# Tuning a minibinder against Arabidopsis PsbQ-like protein 3

A lone tyrosine is the only aromatic residue in this helical site on chloroplastic PsbQ-like protein 3 from Arabidopsis thaliana. Beside it runs a hydrophobic strip bordered by charged side chains.

Target sequence: SSSANAADFFNFGAPPPEPERTVELAQEGLRKNAENIKRIKEIMIEKKLWKEGGKELRRSASNMKQDFYLIIQAKPPKDRPLFRSLYSSLFNSITKMDYAARDGDETKVLEYYINIVAILDDIFPRI

Starting 74-residue minibinder: SKEATIDEFLRILGTNDPEVRRALRIAVENADKKTQRALRRVLRKKVAQGKPGAAIRLAKRFAKHLKEEAEARR

A model of the two together, with the target as the first chain:
Amino acid sequence: SSSANAADFFNFGAPPPEPERTVELAQEGLRKNAENIKRIKEIMIEKKLWKEGGKELRRSASNMKQDFYLIIQAKPPKDRPLFRSLYSSLFNSITKMDYAARDGDETKVLEYYINIVAILDDIFPRI
Amino acid sequence: SKEATIDEFLRILGTNDPEVRRALRIAVENADKKTQRALRRVLRKKVAQGKPGAAIRLAKRFAKHLKEEAEARR
Repeated sequence: SSSANAADFFNFGAPPPEPERTVELAQEGLRKNAENIKRIKEIMIEKKLWKEGGKELRRSASNMKQDFYLIIQAKPPKDRPLFRSLYSSLFNSITKMDYAARDGDETKVLEYYINIVAILDDIFPRI
Repeated sequence: SKEATIDEFLRILGTNDPEVRRALRIAVENADKKTQRALRRVLRKKVAQGKPGAAIRLAKRFAKHLKEEAEARR
């Protein structure tokens, strides 16, 4: 199949993965950006840098979408629906965290962060 | 108090399971007050949605995350 077919199956708003990126690199990238979300949460909460944190959060999310898309594509077809569900849950929660940060809503940012951590703990043992 | 907070979390979750109590103790010991308030709200929301099992699993996972975070900072 081609990149166009992959985009049709994985319409999650992410661009197609770079051709030379491996699944192993995607897994490492996903872990690194998951750690970035922790740092971003701290920047938002402790330093009140809502705009800067939001920019970094959106950048990390974009990279995570690319990596997770590649990881899903590498899974056996029977497992892909589970990973698509985890993808949707993760990025919906990240989007809500971003919206909460735009409002300076510290409590909601922490709530969505807690959900994100739980979702990532579901993702990492399966990839 | 720490024990009162742990008891409140257990009441929210509807359980007296010692394993869950141990997880909640870890979470309370390793989270500041703001994080504890956020956790309370998340757990209440999941229970209100009819998802108490998911709430328990989330509490355990987040407690593990907090412990690992604290250990990494040492």

All structures and outcomes here are computed predictions, and real binding may differ.

The binder's helix 3 lies over target L110, E111 and I114, while helix 4 covers target Y113, V117 and A118. Mutations always refer to the binder, and each variant is built on the best design so far.

## 1. R61H

Binder R61, on helix 4, rests against target D121 and forms a salt bridge with D122. The binding prediction for R61H is a loss, so arginine stays.

Histidine touches target A118, D121 and D122 and hydrogen-bonds to D121, but the salt bridge is gone. The cost may come from the missing charge or from fitting a rigid ring here.

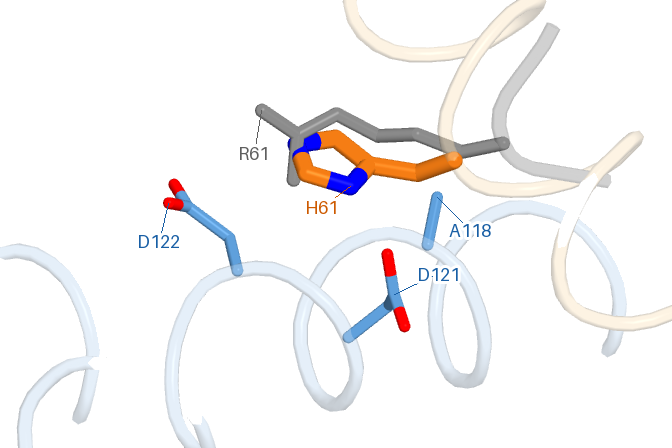
R61H beside target A118, D121 and D122, with the old side chain gray, the new one orange and target residues blue. Here and below, any dashes link polar atoms that lie close in one sampled model; the text goes by what most predictions agree on, which may be fewer bonds.

## 2. V42I+K46L+H65L

On helix 3, binder V42 contacts target E111 and K46 grazes target N115. On helix 4, H65 hydrogen-bonds to target Y113 and leans on V117. With these mutations present, the binder's hold is expected to loosen greatly, and they are dropped.

The variant cannot be placed reliably on the target, so there are no new contacts to read. Losing the bond to the tyrosine is plausible as a cause, but no mutation can be singled out.

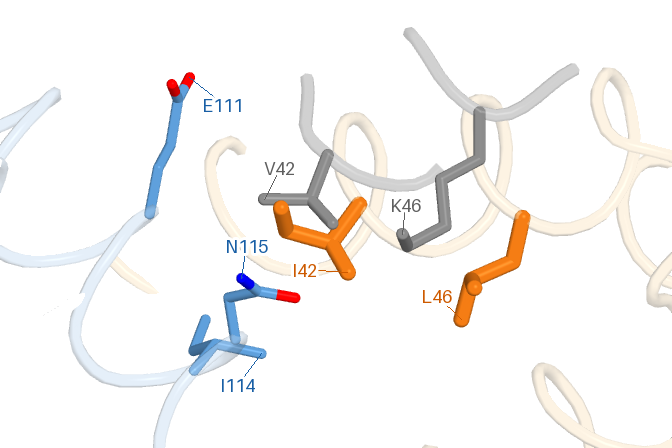
V42I and K46L with target E111, I114 and N115.

## 3. A38S

Binder A38, on helix 3, sits against target L110 and E111. The binder bearing A38S is predicted to stick less well than the best design so far, and alanine stays.

Serine keeps the same neighbours, while binder H65 loses its hydrogen bond to target Y113. A hydroxyl probably pays to shed its water next to a leucine and gets little in return.

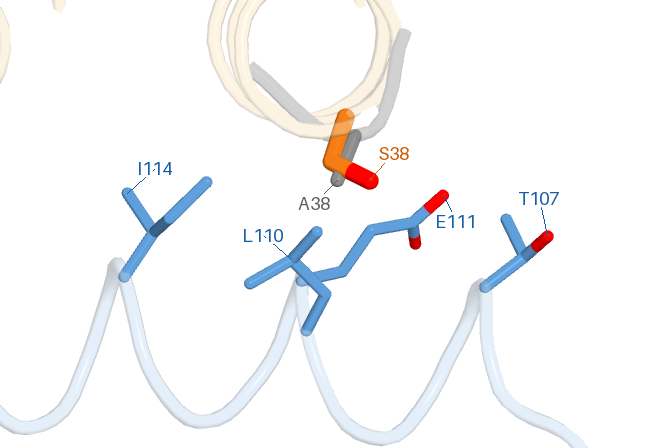
A38S with target T107, L110, E111 and I114.

## 4. L58T

Binder L58, on helix 4, lies against target I114 and A118. For L58T, computed affinity is higher, and this becomes the best design so far.

Threonine touches only A118, and binder K46 gains a hydrogen bond to target N115. The shorter side chain may let the helices settle more comfortably, outweighing the lost hydrophobic contact.

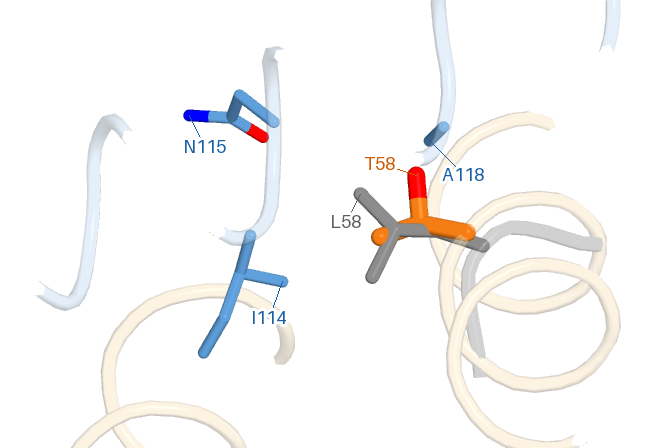
L58T with target I114, N115 and A118.

## 5. T35V+A38L+K64N

On helix 3, binder T35 skims target L110 and I114, and A38 meets L110. On helix 4, K64 now pairs with target D121. In this variant, modelled recognition of the target is far poorer, and the set is discarded.

Binder L38 reaches target T107 and L110, V35 and N64 make no lasting contact, and L39 leaves target I114. Leucine may wedge helix 3 away, though the lost salt bridge could matter as well.

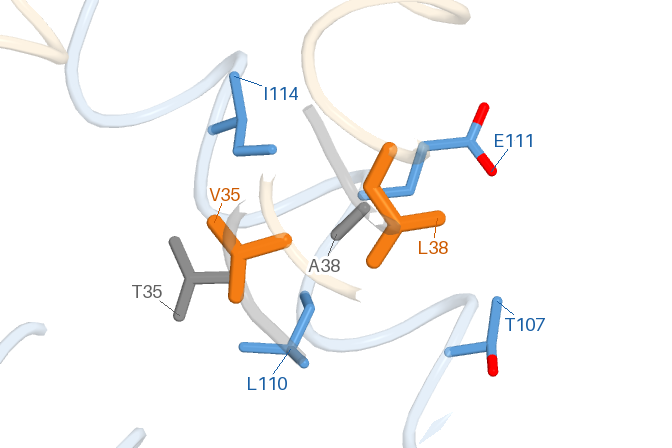
A38L and T35V with target T107, L110, E111 and I114.

## 6. K46N

Binder K46, on helix 3, donates a hydrogen bond to target N115. K46N is predicted to preserve affinity and is not carried forward.

Asparagine has no stable partner, while binder A38 picks up contact with target E111. The hydrogen bond seems dispensable, so it is unlikely to explain the gain from L58T alone.

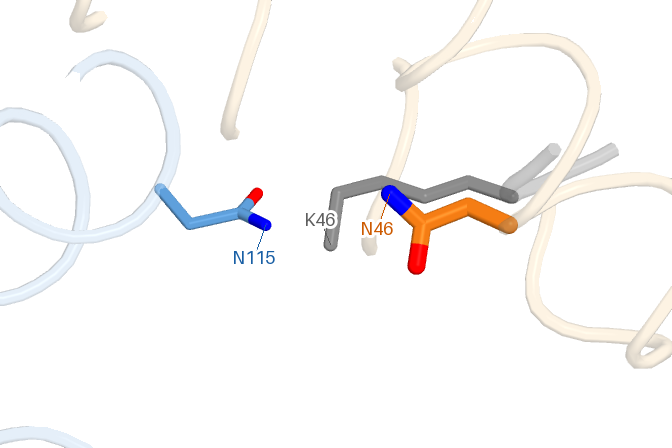
K46N with target N115.

## 7. R41M

Binder R41, on helix 3, lies along target T107 and E111. The binding prediction for R41M is essentially no change, so arginine remains.

Methionine still touches E111, and binder A38 joins it there. A positive charge appears unnecessary at this position, despite the nearby acid.

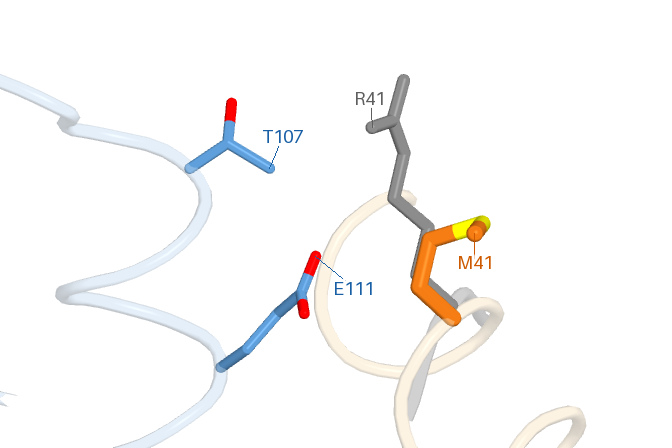
R41M with target T107 and E111.

## 8. T35V

Binder T35, at the fringe of target L110 and I114, now changes alone. With T35V present, the hold is expected to tighten slightly, and the mutation is kept.

Valine only brushes target K41, L110 and I114. Trading a hydroxyl for a methyl may suit this greasy edge, though the contacts say little. The loss in variant 5 now points toward A38L, K64N or the combination.

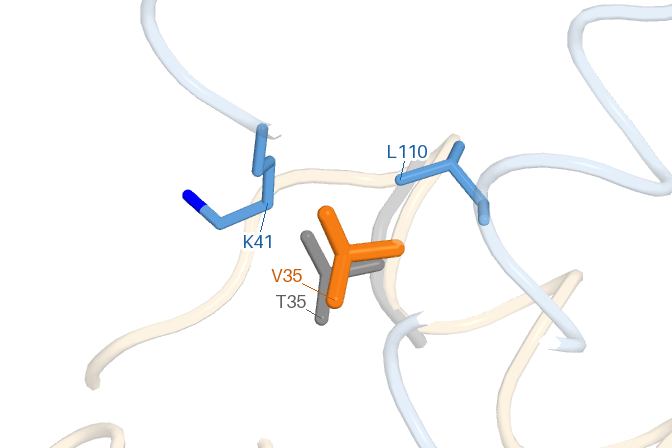
T35V with target K41 and L110.

## 9. K34L+R41N+R61A

Binder K34, on helix 3, touches target L110 and forms a salt bridge with E106, but sits near the like charge of target K48. Binder R41 pairs with target E111, and binder R61 with target D121 and D122. The binder bearing all three mutations is predicted to stick slightly better and becomes the best design so far.

Binder L34 rests on target E106 and L110, N41 hydrogen-bonds to target E111, and A61 fits against target A118 and D121. Binder V35 also closes onto L110. Less repulsion and snugger packing may offset the lost salt bridges, which are often worth little when exposed to water. The credit belongs to the set.

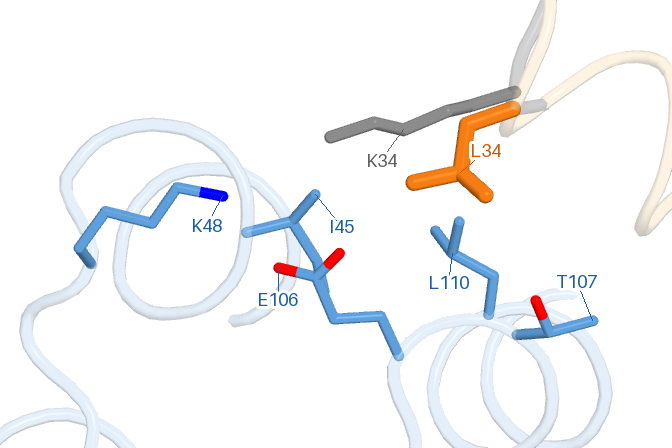
K34L with target I45, K48, E106, T107 and L110.

## 10. V42K

Binder V42, on helix 3, now contacts target E111 and I114. For V42K, computed affinity is similar, and valine stays.

Lysine touches E111 without forming a salt bridge and gives up I114. Its long aliphatic stem may partly stand in for valine.

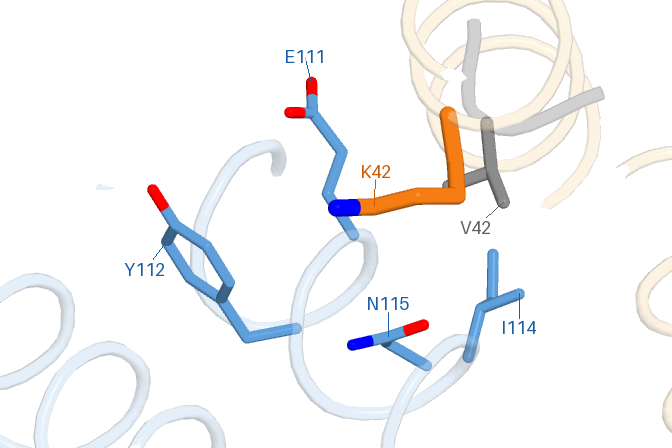
V42K with target E111, Y112, I114 and N115.

## 11. R37H+A38N+R73H

On helix 3, binder R37 grazes target T107 and A38 sits on target L110 and E111. On helix 4, R73 pairs with target E42 and E46, close to target K41. Modelled recognition is poorer in this variant, and it is set aside.

Binder H37 has no persistent contact, and H73 only skims target E42. Binder N38 spreads onto target T107, while binder L34 and N41 lose target L110 and E111 respectively. Crowding at position 38 would fit the earlier variants, although the lost salt bridges may contribute.

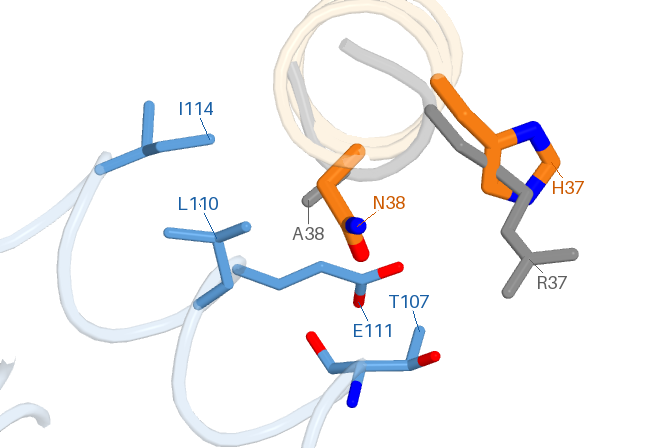
A38N and R37H with target T107, L110, E111 and I114.

## 12. E69S

Binder E69, on helix 4, forms a salt bridge with target K41 but lies near the acidic target E46. E69S is predicted to leave affinity about the same and is not adopted.

Serine just reaches target K38, and binder R73 loses its pairing with target E46. Attraction and repulsion disappear together, and perhaps cancel.

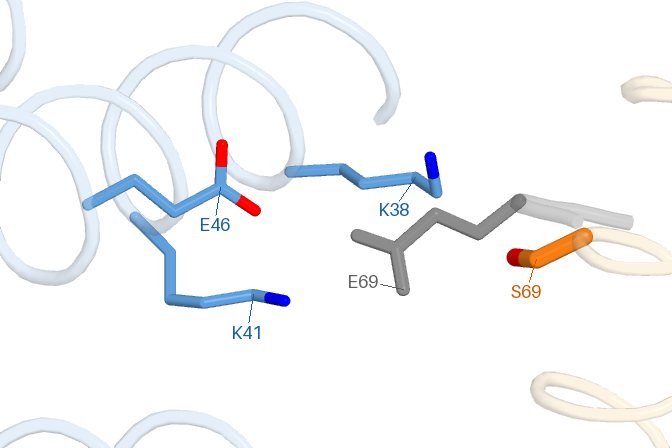
E69S with target K38, K41 and E46.

## 13. R73K

Binder R73 bridges to target E42 and E46 from the end of helix 4, with the positive target K41 nearby. The binding prediction for R73K is no real change, so arginine stays.

Lysine keeps only the E46 salt bridge but avoids K41, which looks like an even trade.

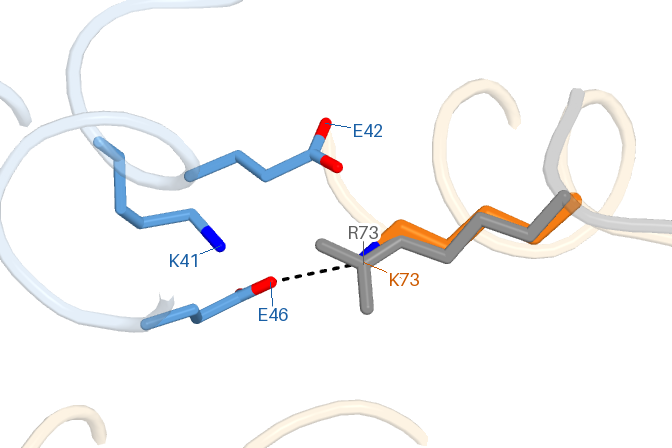
R73K with target K41, E42 and E46.

## 14. D32S

Binder D32 sits in a loop and makes no consistent contact with the target. With D32S present, the hold is expected to stay much the same, and the mutation is not kept.

Serine is equally detached. Contacts shift around binder H65, E69 and R73, apparently to little net effect.

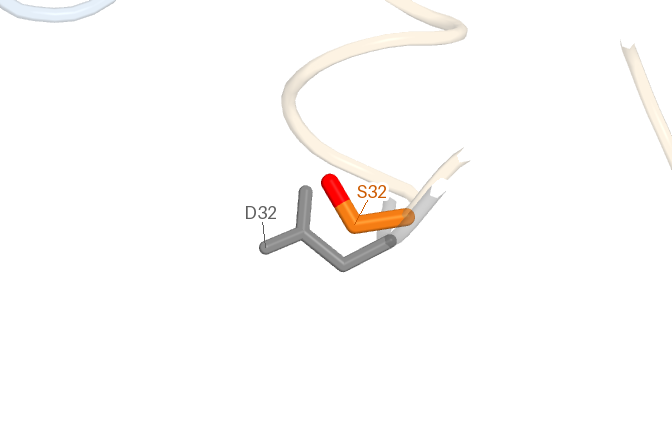
D32S, with no target residue close enough to draw.

## The final design and what the target wants

The best design overall is variant 9, carrying K34L+T35V+R41N+L58T+R61A. It is predicted to bind far better than the start, with a confidently modelled interface.

Final sequence: SKEATIDEFLRILGTNDPEVRRALRIAVENADKLVQRALRNVLRKKVAQGKPGAAIRTAKAFAKHLKEEAEARR

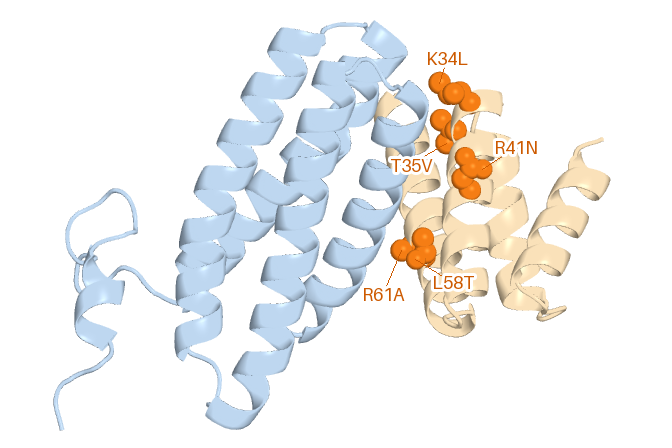
The final complex, with the target pale blue, the binder pale orange and side chains that differ from the start as orange spheres.

The predictions favor close, uncrowded cover of the target's hydrophobic strip. Binder L34, V35 and A38 surround target L110, while binder L39, V42 and F62 cover target I114. Binder F62 and H65 meet target Y113 and V117, with the histidine hydrogen-bonding to the tyrosine, though neither is tested alone.

Compact side chains are favored at the close approaches. Binder position 38 does best with alanine, and every variant with something larger or more polar there fares worse. Threonine beats leucine at 58, opposite target A118. At 61, alanine works within a combination, whereas histidine is best avoided.

The charged rim is more forgiving. Single changes at binder positions 41, 46, 69 and 73 leave predicted affinity about level, so a salt bridge or hydrogen bond there need not be preserved for its own sake. The predictions do suggest caution over removing binder K64 or H65, since each is replaced only in a combination that fares far worse.